The target is a putative nucleotidase from Actinomycetes.

Target sequence: MLSIMTERAMAVFDVDGVVADVRHRLRHIANRPRNWPAFFAAAGRDPLLAEGADLVREYARDHELVWLTGRPERLRAVTERWFVERGLPAGRLLMRGDDDRRPARDFKAGRLERLAAQGTIAVVVDDDPDVVRRLKRDGYPVRLADWVPHAASLRAAQERDGRT

Starting minibinder: GYDGDVADMTIEQNRVGIRQTLWDIRDDQADFEREAAKGLTEEDRAKFARDAVADLRYLAALRRKLAKLLAQ

Here is the predicted structure of the unmutated complex.
Amino acid sequence: MLSIMTERAMAVFDVDGVVADVRHRLRHIANRPRNWPAFFAAAGRDPLLAEGADLVREYARDHELVWLTGRPERLRAVTERWFVERGLPAGRLLMRGDDDRRPARDFKAGRLERLAAQGTIAVVVDDDPDVVRRLKRDGYPVRLADWVPHAASLRAAQERDGRT
Amino acid sequence: GYDGDVADMTIEQNRVGIRQTLWDIRDDQADFEREAAKGLTEEDRAKFARDAVADLRYLAALRRKLAKLLAQ
């Protein structure tokens, strides 16, 4: 019998606003000039969002976990270490290319198209309403992450043009 | 200016700052043009001008720091 590894369906999770609480570092980009280096440098100190972590662990029992984040590739090492330090399951980590300026909805739709060619996507979890709307329109089983308080929605509006 | 703000940056942090600040400048210009077509108050125009000046001064400080780092 040809043994191809039996692939569980994929559960695709965003990081920021789903498992990572970014509110403590929003001050760095609230005013002009925006201190993007400090904003990204503080990512290793993001608190865990318990609601997202619980949901990730639930899906990871029976699904292949895929992280799909707008964080730039240069944050890969920090993000991987952060997953370990916060007790999150390992998974494929798909990140934004450092020069990719596409809106988050377009970047994520393109990556999901490639994932869908590889296997079944059981769920996509994201906190960005524009991403959720786009991915639902594309036919994906999307779940809005809505456990972050109203202040995060204001941060998300500032970041919706694809920088996180 | 902003030379103090960038003084401790590594080359990588500095390049991130330059890239992101150039994106801010471009996005702000697009926002300004869109809002100007609708009619801007004097206060709105002043805010766009202050933000533009701040971004340009920061970009200059980033570029000065990067030049120093690359000369080491």
């Amino acid at each position: 019998m040809l043994s191809i590894m039996t692939e569980r369906a994929m559960a695709v999770f965003d990081v920021d606003g789903v498992v990572a609480d970014v509110r403590h570092r929003l001050r760095h980009i609230a005013n002009r000039p925006r201190n993007w280096p400090a904003f990204f440098a503080a990512a290793g100190r993001d608190p865990l969002l318990a609601e997202g972590a619980d949901l990730v662990r639930e899906y990871a029992r029976d699904h292949e976990l895929v992280w799909l984040t707008g964080r730039p590739e240069r944050l890969r090492a920090v993000t991987e270490r952060w997953f370990v330090e916060r007790g999150l399951p390992a998974g494929r980590l798909l990140m934004r290319g450092d020069d990719d300026r596409r809106p988050a909805r377009d970047f994520k739709a393109g990556r999901l198209e490639r994932l869908a060619a590889q296997g079944t996507i059981a769920v996509v979890v994201d906190d960005d309403p524009d991403v959720v709307r786009r991915l639902k329109r594309d036919g994906y089983p999307v779940r809005l992450a809505d456990w972050v308080p109203h202040a995060a929605s204001l941060r998300a509006a500032q970041e919706r043009d694809g920088r996180t | 200016g902003y030379d103090g703000d960038v003084a401790d940056m590594t080359i990588e942090q500095n390049r991130v700052g330059i890239r992101q600040t150039l994106w801010d400048i471009r996005d702000d210009q697009a926002d300004f043009e869109r809002e100007a077509a609708k009619g801007l108050t004097e206060e709105d125009r002043a805010k766009f001008a202050r933000d533009a000046v701040a971004d340009l001064r920061y970009l200059a400080a980033l570029r000065r720091k990067l030049a120093k780092l690359l000369a080491q």

All structures and effects of sequence changes described here are computed predictions, not measurements.

What happens with A54D, which puts a carboxylate on the binder's third helix where alanine rests against the target's R32?

Prediction: The candidate comes out behind, and the starting design remains the parent. D54 touches R32 without forming a salt bridge, while the binder's W23 and D24 lose their contacts with target R163. Placing opposite charges close together does not guarantee that they pair.

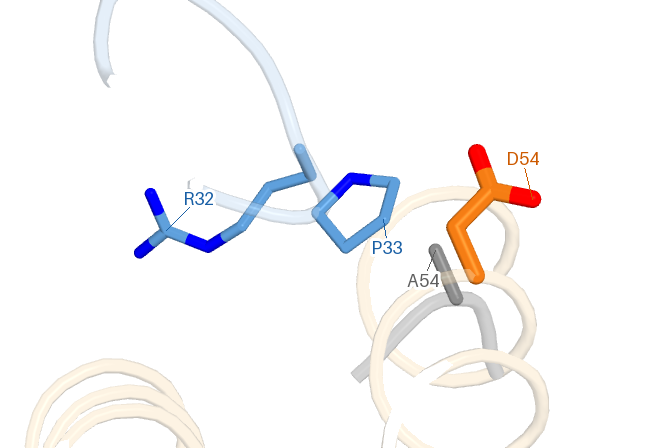
A54D, with the old side chain in gray, the new one in orange, and target residues R32 and P33 in blue. These views use one predicted model apiece and draw its polar contacts as dashes; the discussion ignores those that don't recur across predictions.

How does Q13E/R19E/W23Q fare? On the binder's second helix, Q13 grazes target P37 and A41, R19 pairs with target D99 near the like-charged R74, and W23 lies against target R101 and R163.

Prediction: The substitutions are tolerated but not kept. E13 still grazes P37, E19 has no stable partner, and Q23 retains only R163. New contacts from binder Q20 to R163 and from binder D24 to target W36 may offset the losses.

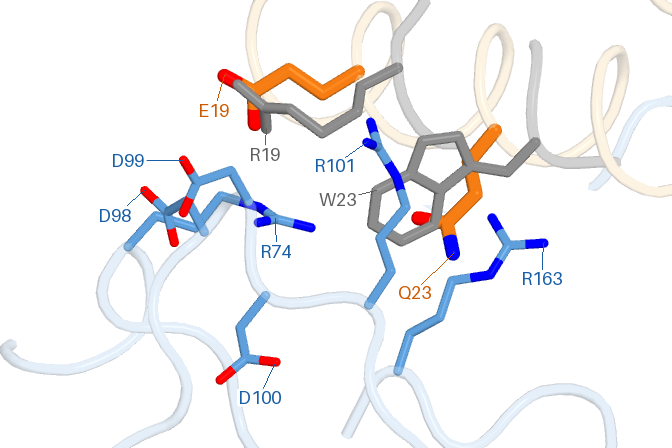
W23Q and R19E, with target residues R74, D99, R101 and R163.

What about Q13M/D51E/A54M, which changes the lightly engaged Q13 along with two binder residues that lean on target R32?

Prediction: The candidate is inferior by the score. M13 nestles against target F40, A41 and L75, and M54 against R32 and P33, while E51 only brushes R32. The binder's Y2 and M9 come away from target P33 and P37, which may cost more than the new packing returns.

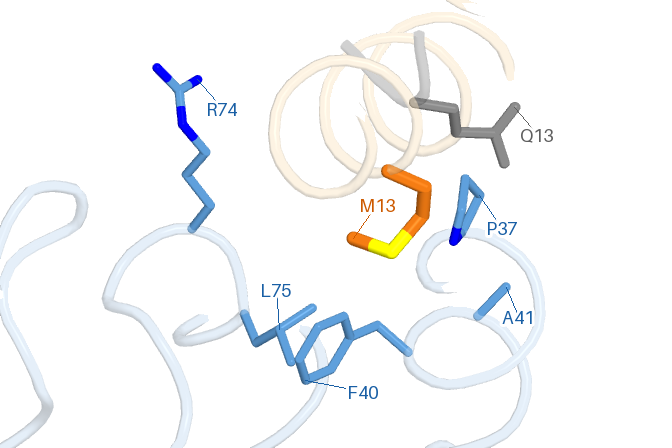
Q13M, with target residues P37, F40, A41 and L75.

What follows from R19V/D24E/D55A? Binder R19 pairs with target D99, and binder D55 with target R32. Binder D24 touches R32, forms salt bridges with target R34 and R163, and hydrogen-bonds to target W36.

Prediction: Computed affinity decreases. The binder cannot be placed reliably, so its new contacts are unknown. Disturbing the network around D24 is a plausible cause, but the substitutions cannot be judged separately.

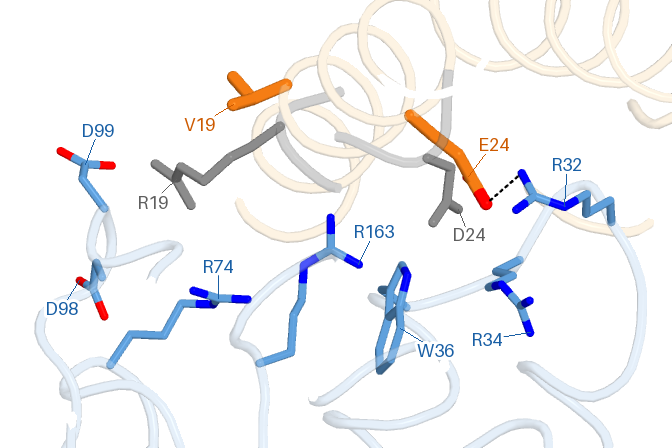
D24E and R19V, with target residues R32, R34, W36, D99 and R163.

Where does R26A/D27N/D51T land? Binder R26 lies against the like-charged target R101, binder D27 pairs with target R163 near the acidic D161, and binder D51 touches target R32.

Prediction: It comes out behind the parent. A26 hardly reaches R101, N27 hydrogen-bonds to it, and T51 stays on R32, although binder A54 loses that contact. Giving up the R163 salt bridge may outweigh any relief from charge repulsion.

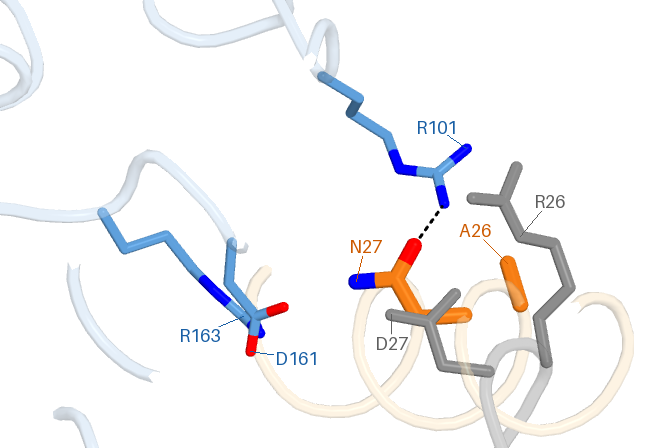
D27N and R26A, with target residues R101, D161 and R163.

What does Q20F/R26I/Y58H do? In the parent, Q20 sits against target W36 and R163, R26 against target R101, and Y58, on the third helix, against target P33.

Prediction: The candidate is about level with the parent, which stays. F20 meets the target's aromatic W36 and F40 but leaves R163, I26 skims R101, and H58 keeps P33. Gains and losses may cancel, or each may be small.

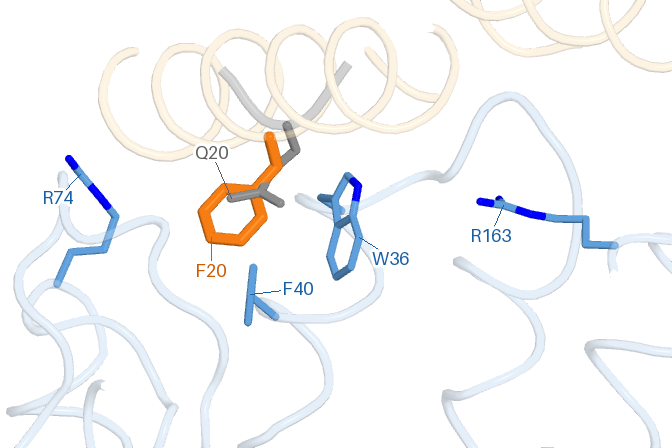
Q20F, with target residues W36, F40, R74 and R163.

And Y58F alone, which removes the hydroxyl from the ring resting on target P33?

Prediction: Modelled affinity increases greatly, and this candidate becomes the parent. F58 keeps P33 and also contacts target N35. A fully nonpolar ring may settle against this loop more easily, with no hydroxyl to strip of water, although the change in contacts is modest for so large an effect.

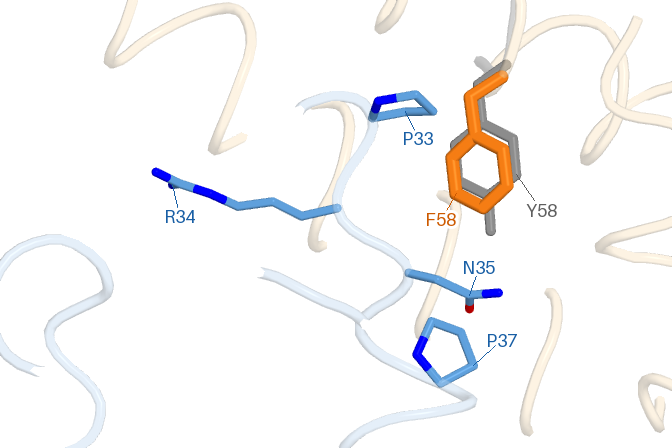
Y58F, with target residues P33, R34, N35 and P37.

How does V16E/Q20A/F58M compare? In the new parent, V16 touches target R74, Q20 touches target W36, and F58 covers target P33 and N35.

Prediction: It is expected to bind far worse. The binder shifts, with E16 pairing with target R163 and lying against F40 and P72. A20 contacts W36 and F40, and M58 keeps only P33. A charge beside nonpolar residues and the missing ring at binder position 58 could both contribute.

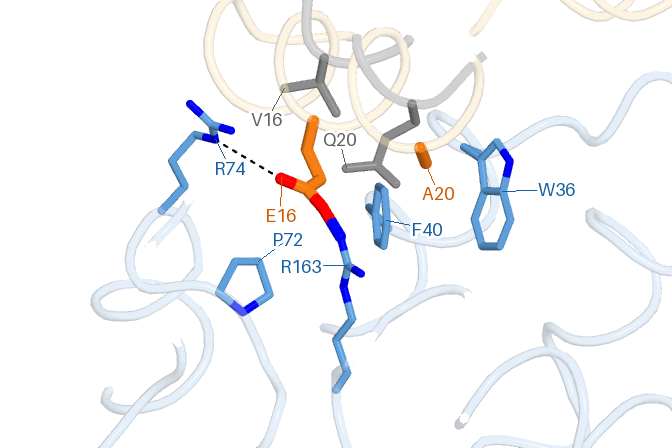
V16E and Q20A, with target residues W36, F40, P72, R74 and R163.

What is the effect of D27Y, which puts an aromatic ring where this parent has a salt bridge to target R101?

Prediction: The substitution is damaging. Y27 lies against target R160 and D161 instead, and binder D24 loses its salt bridge to target R34. The bulky ring may unsettle the neighboring charge pairs.

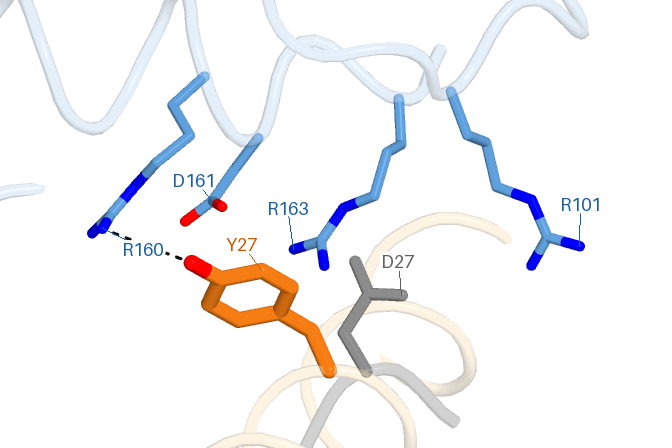
D27Y, with target residues R101, R160, D161 and R163.

What comes of G17R, which adds a long, charged side chain where the binder's second helix only just reaches target P37?

Prediction: The candidate is inferior by the score. R17 presses on P37 and hydrogen-bonds to the backbone of target R34, but the binder moves. Its M9, V16 and D24 lose their packing with target P37, R74 and R32, respectively, suggesting that there is too little room for arginine.

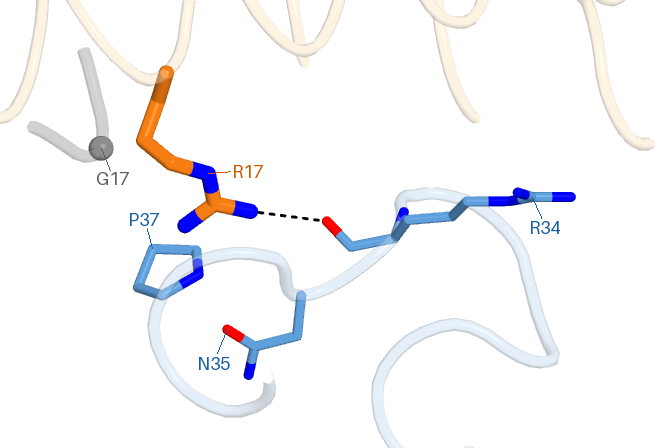
G17R, with target residues R34, N35 and P37.

How about D27P, which trades the binder's salt bridge to target R101 for a proline within the second helix?

Prediction: It is tolerated, and the parent is unchanged. P27 makes no lasting contact, and binder D28 loses its pairing with target R32. The contacts do not explain why this costs so little, especially as proline usually strains a helix. The result does suggest that D27Y suffers from more than the missing charge.

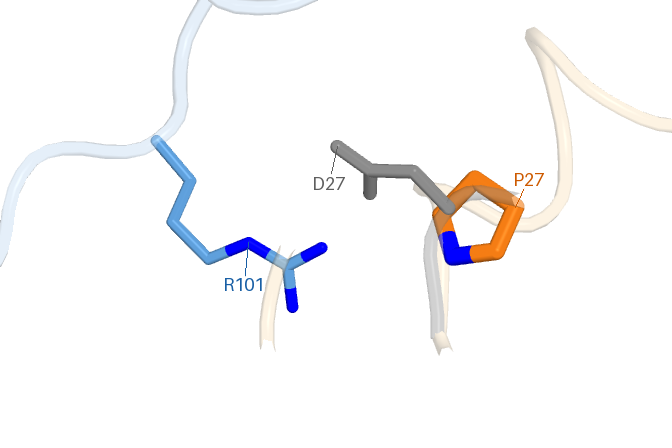
D27P, with target residue R101.

What does R19K change? The parent's arginine pairs with target D99, hydrogen-bonds to the backbone of target D98, and sits near the positive charge of target R74.

Prediction: The substitution is advantageous and is carried forward. K19 keeps the D99 salt bridge, gives up the D98 bond and is no longer close to R74, while binder D27 gains a salt bridge to target R163. Lysine probably preserves the attraction with less repulsion.

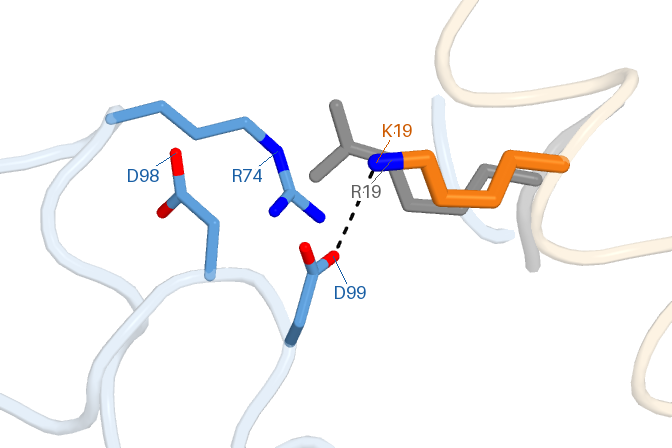
R19K, with target residues R74, D98 and D99.

Where does Q20Y/D44E/D55N rank? Binder Q20 now touches target W36 and hydrogen-bonds to target R163. On the binder's third helix, D44 has no regular partner and D55 pairs with target R32.

Prediction: The candidate comes out ahead and becomes the parent. Y20 fits against target W36, F40 and R163, keeps a backbone hydrogen bond with R163, and hydrogen-bonds to target R74. E44 remains unengaged, N55 only skims the R32 loop, and binder D28 gains a salt bridge to target R160. Tyrosine's ring and polar tip offer a plausible explanation, but no candidate tests Q20Y alone.

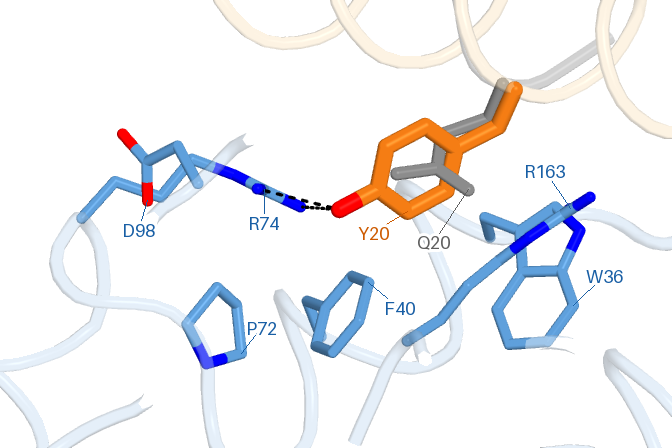
Q20Y, with target residues W36, F40, R74 and R163.

What happens with M9L, at a binder loop position that rests on target P37?

Prediction: Computed affinity is essentially unchanged, and methionine stays. L9 makes the same contact, so either nonpolar side chain seems to suit the proline surface.

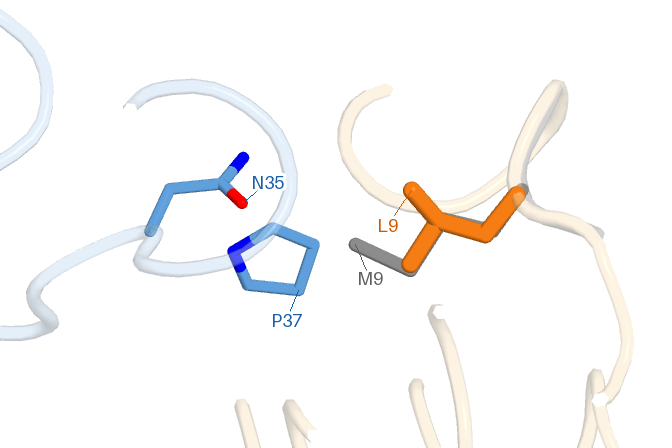
M9L, with target residues N35 and P37.

How does W23Y/N55Q/F58M perform? Binder W23 lies against target R101 and R163, binder N55 brushes target R32, P33 and R34, and binder F58 covers target P33 and N35.

Prediction: It comes out far behind. Y23 and M58 keep the same partners, and Q55 adds a hydrogen bond to R32, but binder Y2, D28 and A54 lose contacts with target P33, R160 and R32, respectively. F58M also appears in the earlier steep decline, which casts suspicion on it, though it is accompanied by other substitutions both times.

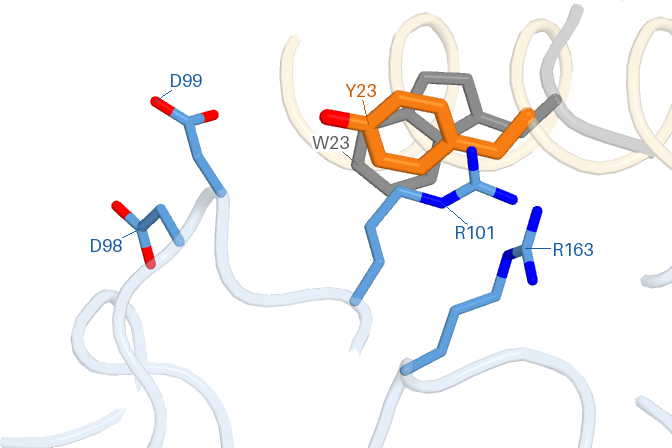
W23Y, with target residues D98, D99, R101 and R163.

What results from D31Q, which neutralizes a second-helix binder residue paired with target R160?

Prediction: The substitution is tolerated but not adopted. Q31 finds no consistent partner, and binder D28 also loses its salt bridge to R160. Pairing with this arginine appears to contribute little.

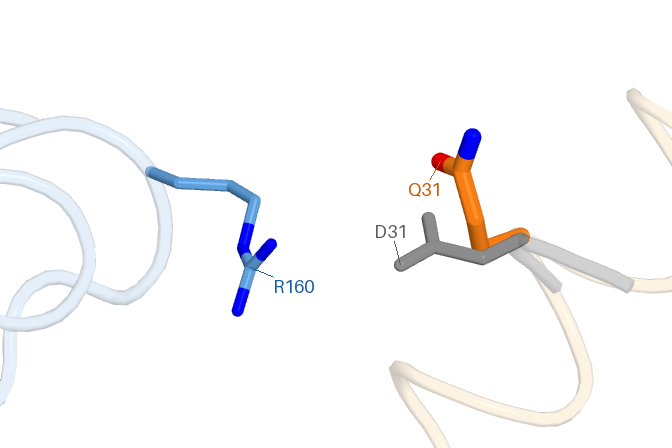
D31Q, with target residue R160.

The best design overall carries R19K/Q20Y/D44E/D55N/Y58F. It has a confidently modelled interface and is predicted to bind far better than the start.

Final sequence: GYDGDVADMTIEQNRVGIKYTLWDIRDDQADFEREAAKGLTEEERAKFARDAVANLRFLAALRRKLAKLLAQ

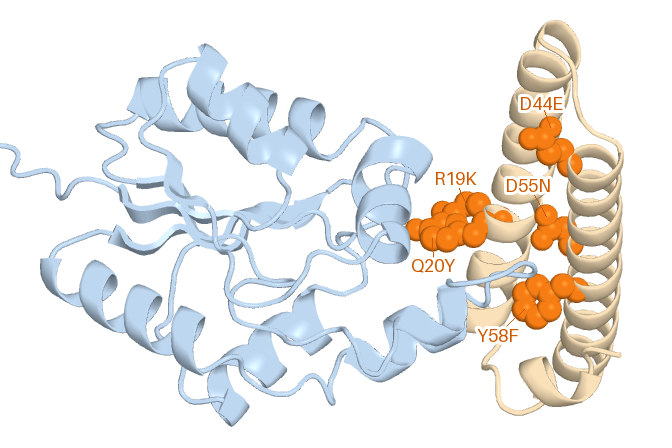
The whole final complex, with the target in pale blue, the binder in pale orange, and side chains that differ from the start as orange spheres.

What, then, does this target want from a binder? The predictions most clearly favor phenylalanine at binder position 58, against target P33 and N35, and lysine at 19, paired with target D99. With less certainty, they favor tyrosine at 20, reaching target W36, F40 and R74. The preferred design also keeps W23 against target R101 and R163, and D24 among target R34, W36 and R163, though neither is varied alone. Its Y2 and M9 cover target P33 and P37, with leucine serving about as well at 9.

Although the site is rich in arginine, the binder's acids at 27 and 31 each appear dispensable, and adding one at 54 is predicted to be damaging. The predictions also argue against arginine at 17, tyrosine at 27 and, tentatively, methionine at 58. They repeatedly disfavor candidates that gain a local contact while loosening the binder's hold on the target's stretch from R32 to P37.